Designing a nanobody against a HEPN domain-containing protein

The target, a HEPN domain-containing protein from Bacteroidia (possibly a single domain of it): MKQTTKDWLTAAEDDLLAAKKLAGEDRLTNVAAFHCQQCLEKCFKAVIEEQGKPSIKSHDLLRLQLNANIQLKEPETILLGIINEVYIDTRYPGDLGLLPHGKPTRSEIEAFILFCDTIFTHLMEQLTTE

The starting nanobody: QVQLVESGGGLAQAGGSLRLSCAASGRTSGSYVMAWFRQPPGKEREFVAAGIFIFGITYYADSVKGRFTISRDNAKNTVYLQMNSLKPEDTAVYYCAAGPFFLGLERGEADYWGQGTQVTVSS

The two are predicted to dock like this:
Amino acid sequence: MKQTTKDWLTAAEDDLLAAKKLAGEDRLTNVAAFHCQQCLEKCFKAVIEEQGKPSIKSHDLLRLQLNANIQLKEPETILLGIINEVYIDTRYPGDLGLLPHGKPTRSEIEAFILFCDTIFTHLMEQLTTE
Amino acid sequence: QVQLVESGGGLAQAGGSLRLSCAASGRTSGSYVMAWFRQPPGKEREFVAAGIFIFGITYYADSVKGRFTISRDNAKNTVYLQMNSLKPEDTAVYYCAAGPFFLGLERGEADYWGQGTQVTVSS
């Protein structure tokens, strides 16, 4: 595994830890969701880096997932899209274009974190066995 | 501990309907996916349907799409499988399962399993 790939994965793990630290704070669920998106973005960028592909300046998790050629089942792709939309909303505070459900609940953030942890662990294993 | 108890199985005619229930007792925190599997006679257990209900996400095996619907009653902590347009090949023991996320659960890697309920569809 390249050092630059390791650097992306280390940064992704830091975002996952940040999300976990914030998970208990009702007021900060949007901030926790931001870190969940950042974790996944950096995971996908790590895969793209290890493949020797050009870096992509994007925050779009669905675009990054496709470029990294990461295979997900339909429910996981839908969840990826939900996290992507929450990230967009946290960048543009206000009522326009908000989630159908408003801010993420604590339970939703816990689910996002477990999804991020699952993806991070899966990709770490995949990249270290090659 | 979590216990999953299936009910609602039985005998149905082809073209008929059945509704399976899966009552969960105990804490299911960390088990965000609820699913149905089935084991036809003489075959391996196969995936039927799953839901990540906190997000309103559902997913179905191709063989049951449009005929089966998975749903949840949060107040009763119960998951349902509505089975319409039943076919003889739907005959199986149906299992409720719970696990963290779909990567493992579709492959039959679930944290918790029910005892199963028999569904028999005659022609």

The site is a mostly helical surface. From the binder's CDR2, Phe55 lies against target Leu79, Ile82, Glu108, Ala111 and Phe112, and Ile57 against target Pro75, Ile78 and Leu79. CDR1 reaches target Leu114, while CDR3 meets target Lys73, Pro75, Glu76 and Phe115. Numbering is sequential along each chain and follows no antibody scheme.

All structures and effects on binding here are a prediction model's plausible guesses, not measurements. Each variant is made from and compared with the template, the best design so far.

1. What happens when binder phenylalanine 55 changes to tyrosine and isoleucine 57 to methionine? The variant is far inferior by the score and is dropped. It cannot be placed reliably on the target, so its contacts are unknown. A hydroxyl may be unwelcome near target Leu79, Ile82 and Phe112, but the flexible methionine could also be responsible.

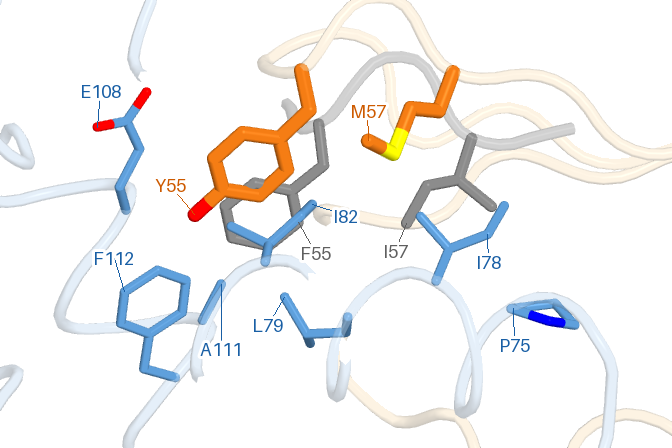
Phenylalanine 55 to tyrosine and isoleucine 57 to methionine, with old side chains gray, new ones orange, and target residues, including Ile78, Leu79 and Phe112, blue. Only one of the repeated predictions is pictured each time, with dashes for its possible hydrogen bonds; the text counts only contacts that most of the models share.

2. How does the binder fare with tyrosine 32 to threonine and proline 100 to serine? The pair is predicted to be neutral, and the template stays. Tyr32 rests against target Leu114, which Thr32 only grazes, and position 100 trades a faint contact with target Leu114 for one with Thr118. The aromatic contact seems to contribute little.

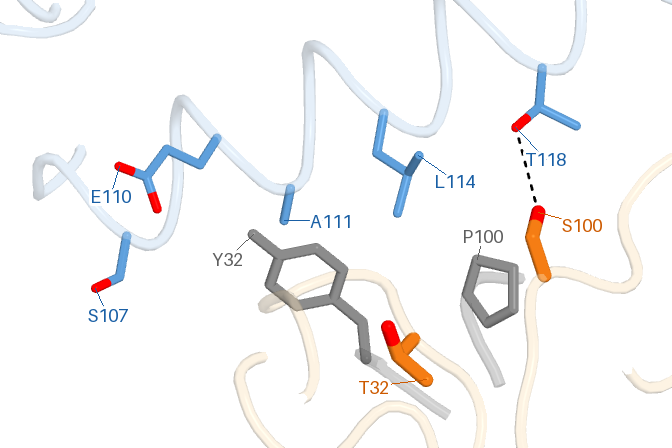
Tyrosine 32 to threonine and proline 100 to serine, with target Leu114 and Thr118.

3. What follows from changing isoleucine 54 to phenylalanine and tyrosine 59 to phenylalanine? The modelled interaction gets much weaker, so neither edit is kept. In the template, Ile54 meets target Glu108 and Tyr59 meets target Glu74 and Pro75. The variant has no dependable bound structure, leaving it unclear whether added bulk or the missing hydroxyl matters.

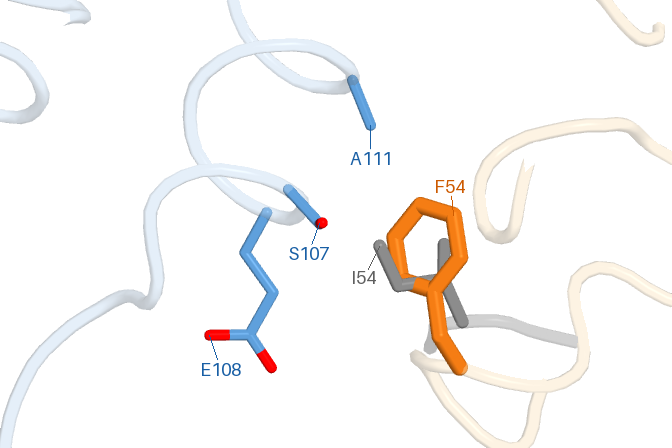
Isoleucine 54 to phenylalanine, with target Ser107, Glu108 and Ala111.

4. What if phenylalanine 55 goes to isoleucine and isoleucine 57 to phenylalanine? The swap is predicted to diminish binding greatly and is discarded. The contacts around target Leu79 give way to an uncertain placement. Since overall composition is unchanged, this patch probably needs particular shapes in particular places as well as hydrophobicity.

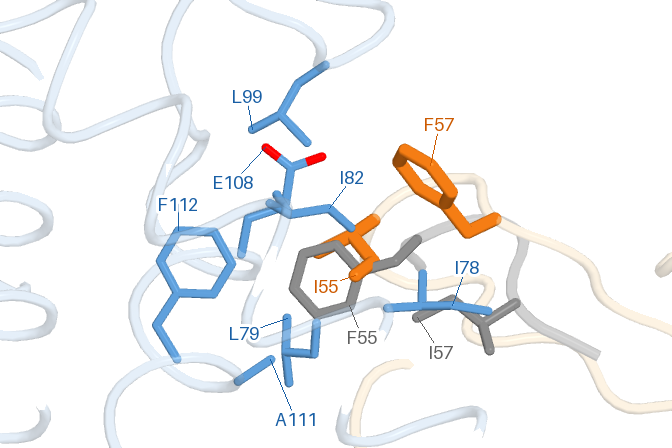
Phenylalanine 55 to isoleucine and isoleucine 57 to phenylalanine, with target Ile78, Leu79 and Phe112.

5. What does glycine 104 to aspartate do? Predicted binding is about the same, and the template is retained. Gly104 has no stable partner, whereas Asp104 forms a salt bridge with target Lys73, and binder Tyr32 gains a hydrogen bond to the backbone of target Ala111. However, binder Glu106 loses its own bridge to Lys73, binder Leu103 its backbone hydrogen bond to target Glu76, and binder Ile57 its contact with target Leu79. Gains and losses appear to cancel.

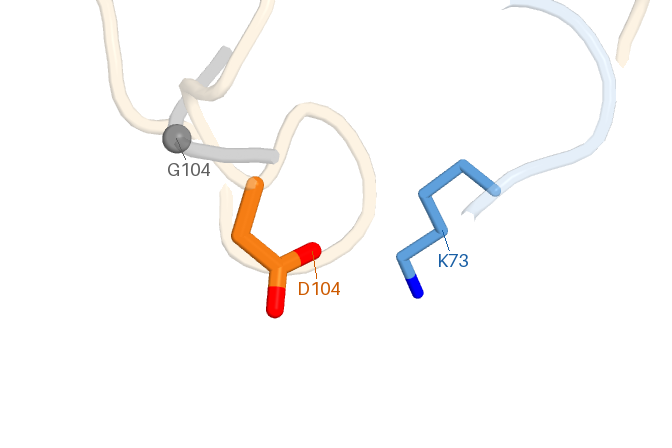
Glycine 104 to aspartate, with target Lys73 and the old binder overlaid on the new pose.

6. How does threonine 28 to glycine affect the design? This variant is superior by the score and becomes the template. Neither residue holds a steady contact with the target, so contacts do not explain the gain. Glycine might let CDR1 adopt a more comfortable backbone shape.

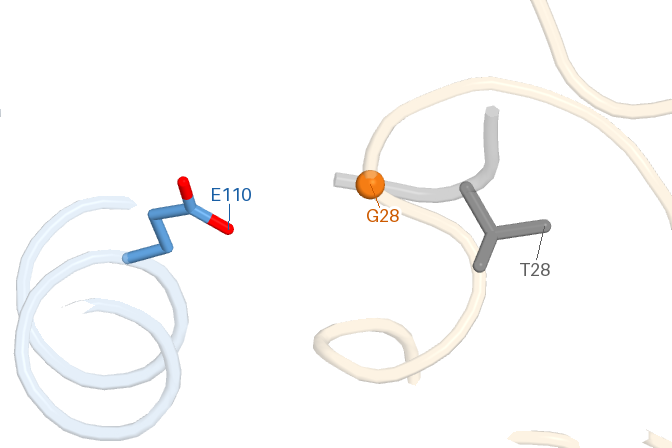
Threonine 28 to glycine, with target Glu110 and the old binder overlaid on the new pose.

7. What comes of phenylalanine 55 to leucine with isoleucine 57 to glycine? The variant is predicted to bind far more weakly and is set aside. Its position on the target is unresolved. The edits remove both the ring beside target Phe112 and the side chain covering target Pro75 and Ile78, plausibly leaving too little nonpolar surface to bury.

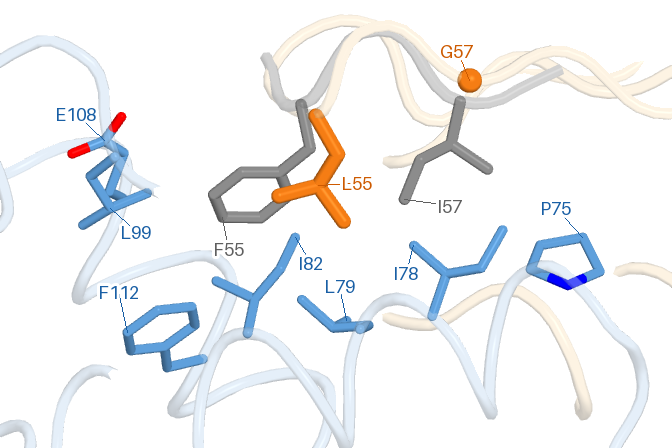
Phenylalanine 55 to leucine and isoleucine 57 to glycine, overlaid on the template's pose, with target Pro75, Ile78 and Phe112.

8. What is the effect of arginine 107 to tryptophan? The edit is predicted to be neutral and is not carried forward. Neither side chain engages the target consistently, which may explain the tolerance. Elsewhere, binder Ile52 and Phe101 pick up target Pro75 and Glu76 respectively, while binder Leu103 leaves target His122.

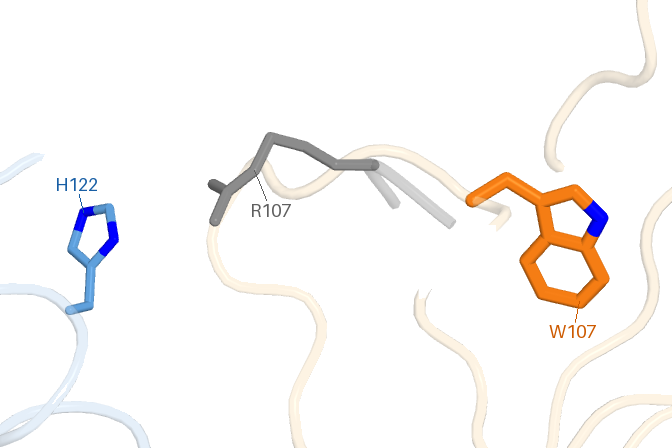
Arginine 107 to tryptophan, with target His122.

9. How does tyrosine 59 to valine compare with the template? It is inferior by the score, so Tyr59 stays. Both residues lie against target Pro75, and the contacts alone give no reason for the loss. Aromatic rings often stack well on proline, an interaction that valine may be unable to replace.

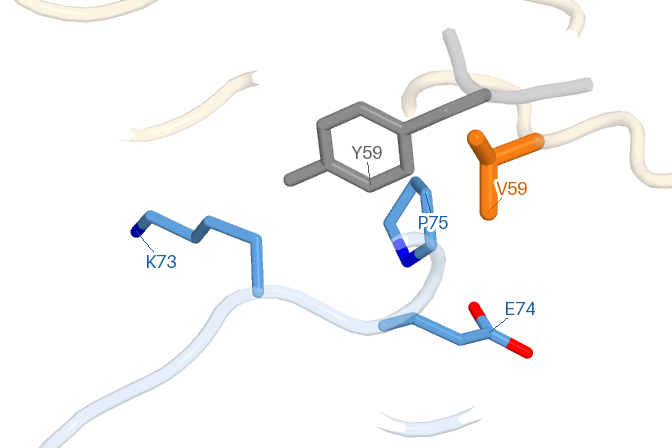
Tyrosine 59 to valine, with target Lys73, Glu74 and Pro75.

10. What results from serine 31 to alanine and isoleucine 52 to leucine? Together they are predicted to boost binding, and both enter the template. Ala31 keeps serine's contacts with target Glu110 and Ala111. Ile52 only brushes target Pro75, whereas Leu52 settles against target Leu79. Binder Phe101 also shifts from target Leu79 and Leu114 to Glu76 and Ile119. A closer hydrophobic fit is plausible, though neither edit can be credited alone.

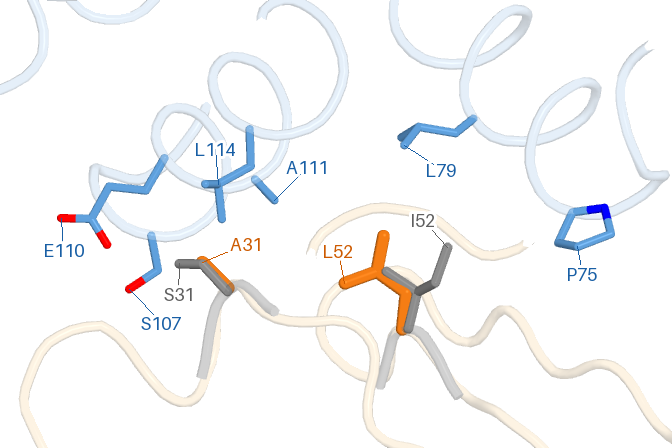
Serine 31 to alanine and isoleucine 52 to leucine, with target Pro75, Leu79, Glu110 and Ala111.

11. What happens with leucine 103 to serine? The modelled interaction gets stronger, making this the new template. Leu103 leans on target Lys73 and Glu76, with a backbone hydrogen bond to the latter. Ser103 keeps that bond and adds one from its side chain to Glu76. A small hydrogen-bond donor probably suits this carboxylate better than a hydrocarbon does.

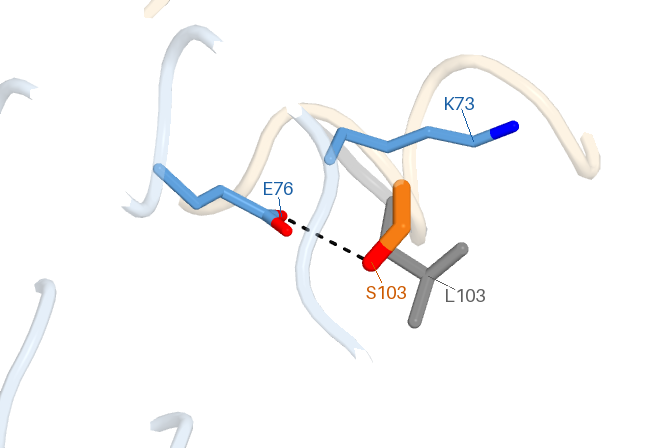
Leucine 103 to serine, with target Lys73 and Glu76.

12. How does the design respond to phenylalanine 102 to tyrosine? The edit is predicted to be strongly deleterious and is rejected. Phe102 sits against target Pro75 and Glu76, with a backbone hydrogen bond to Glu76. Tyr102 merely skims Glu76, although binder Phe55 gains a contact with target Leu99. The original arrangement seems unable to accommodate the extra hydroxyl.

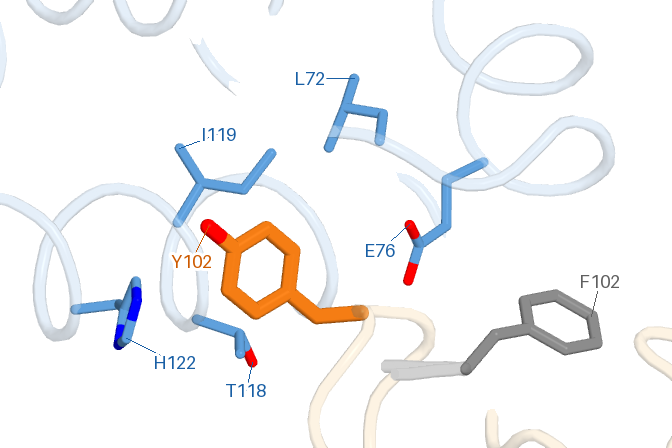
Phenylalanine 102 to tyrosine, with target Leu72, Glu76 and Ile119 and the old binder overlaid on the new pose.

13. What about phenylalanine 101 to arginine? This variant is predicted to bind much more weakly, leaving the template unchanged. Phe101 spans target Glu76, Phe115, Thr118, Ile119 and His122. Arg101 retains only Thr118, and binder Phe102 loses its backbone hydrogen bond to Glu76. A charged, flexible chain is probably a poor substitute for a ring beside target Phe115 and Ile119.

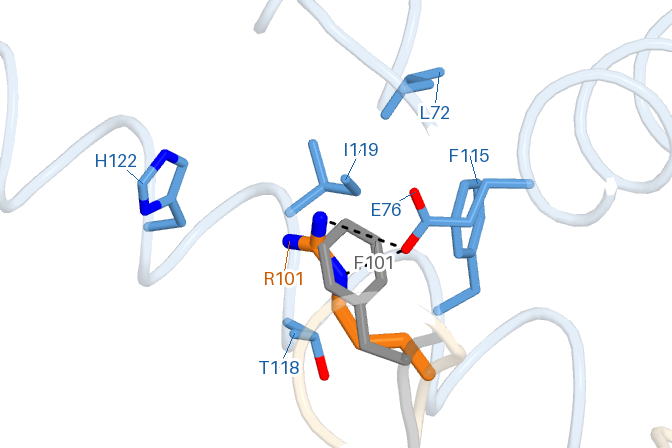
Phenylalanine 101 to arginine, with target Glu76, Phe115, Thr118 and Ile119.

14. Where do isoleucine 57 to tryptophan and serine 103 to phenylalanine lead? By the score, the result is far inferior, and it is dropped. Trp57 keeps target Pro75 and Ile78 but loses Leu79. Phe103 retains only the backbone bond to target Glu76 and reaches target Leu72, Ile119 and His122. Binder Phe101 leaves target Glu76, Phe115 and Thr118, while binder Phe102 moves onto Leu79, Phe115 and Thr118. The added bulk apparently rearranges CDR3, though either edit could cause the loss.

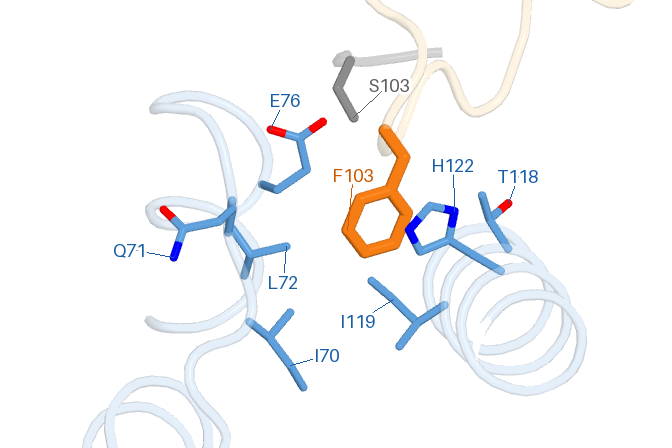
Serine 103 to phenylalanine, with target Leu72, Glu76, Ile119 and His122.

15. What do glycine 30 to serine and glycine 104 to aspartate do together? The variant is predicted to bind more tightly and becomes the template. Neither glycine has a lasting contact, but Ser30 hydrogen-bonds to target Ser107 and Asp104 to target His122. These bonds may outweigh the lost backbone bond from binder Phe102 to target Glu76. Asp104 alone is neutral in variant 5, with a different template and partner, so the credit here cannot be divided.

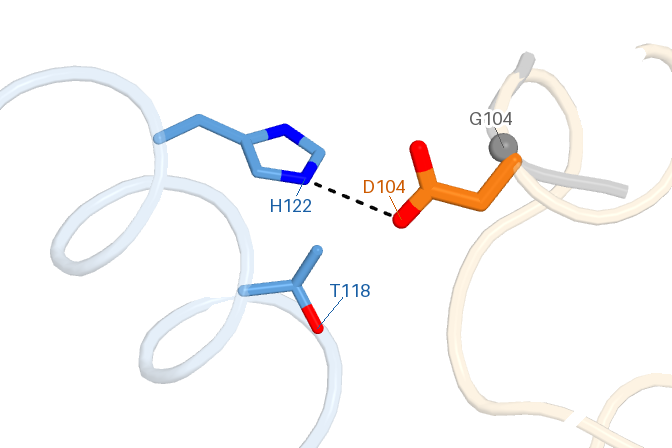
Glycine 104 to aspartate, with target Thr118 and His122.

16. How does aspartate 104 to asparagine turn out? It is predicted to diminish binding, so Asp104 remains. The hydrogen bond to target His122 disappears, leaving Asn104 a glancing contact with target Thr118. Because the side chains are similar in size, the negative charge probably helps to engage the histidine.

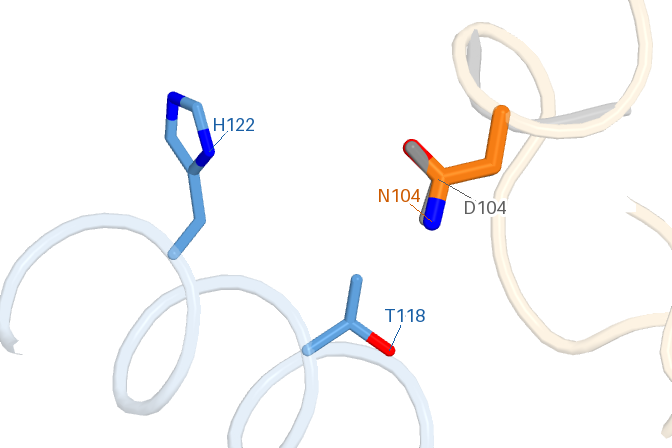
Aspartate 104 to asparagine, with target Thr118 and His122.

17. What follows from alanine 31 to histidine with isoleucine 54 to phenylalanine? The modelled interaction gets far weaker, and neither edit is adopted. His31 keeps target Glu110 but exchanges Ala111 for Leu114, while position 54 moves from target Glu108 to Ser107. Binder Phe55 gains target Ala111, but binder Ser30 loses its bond to Ser107. Crowding is a plausible cause. Phe54 also features in variant 3, but is never tested alone.

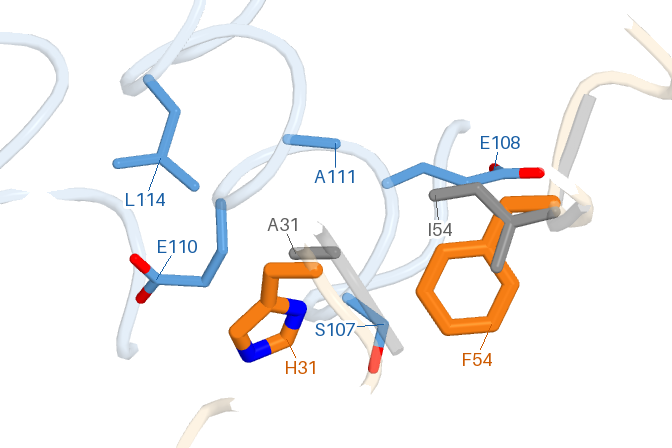
Alanine 31 to histidine and isoleucine 54 to phenylalanine, with target Ser107, Glu108, Glu110 and Ala111.

The best design overall is variant 15: QVQLVESGGGLAQAGGSLRLSCAASGRGSSAYVMAWFRQPPGKEREFVAAGLFIFGITYYADSVKGRFTISRDNAKNTVYLQMNSLKPEDTAVYYCAAGPFFSDLERGEADYWGQGTQVTVSS

It carries threonine 28 to glycine, glycine 30 to serine, serine 31 to alanine, isoleucine 52 to leucine, leucine 103 to serine and glycine 104 to aspartate. It is far superior to the starting nanobody by the score, and its interface is predicted with confidence.

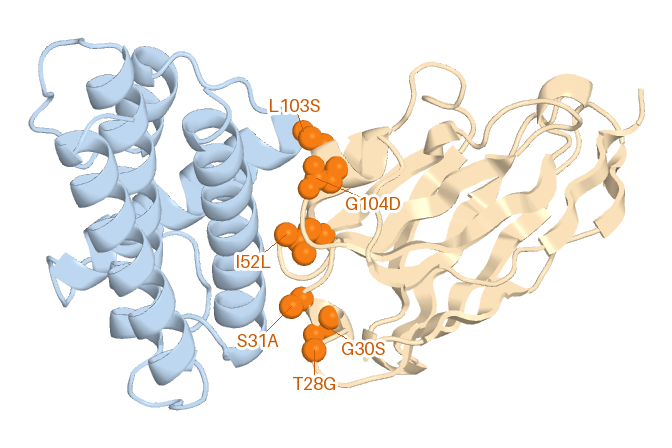
The whole final complex, with the target pale blue, the binder pale orange and side chains that differ from the start as orange spheres.

For this target, the predictions favor a closely fitted hydrophobic core. In CDR2, binder Phe55 and Ile57, joined by Leu52, cover the patch around target Leu79, while Tyr59 is preferred to valine beside target Pro75. In CDR3, the favored side chains are plain aromatic rings: Phe101 against target Phe115 and Ile119, and Phe102 against target Pro75 and Glu76.

Around that core, the predictions favor small polar residues with specific partners: binder Ser103 for target Glu76, Asp104 for target His122 and possibly Ser30 for target Ser107. Glycine is preferred to threonine at binder position 28 despite having no steady contact. The predictions argue against arginine at 101, tyrosine at 102 and asparagine at 104. On the evidence of paired edits, they also discourage reshaping positions 55 and 57 together or placing bulky rings at 31, 54, 57 and 103.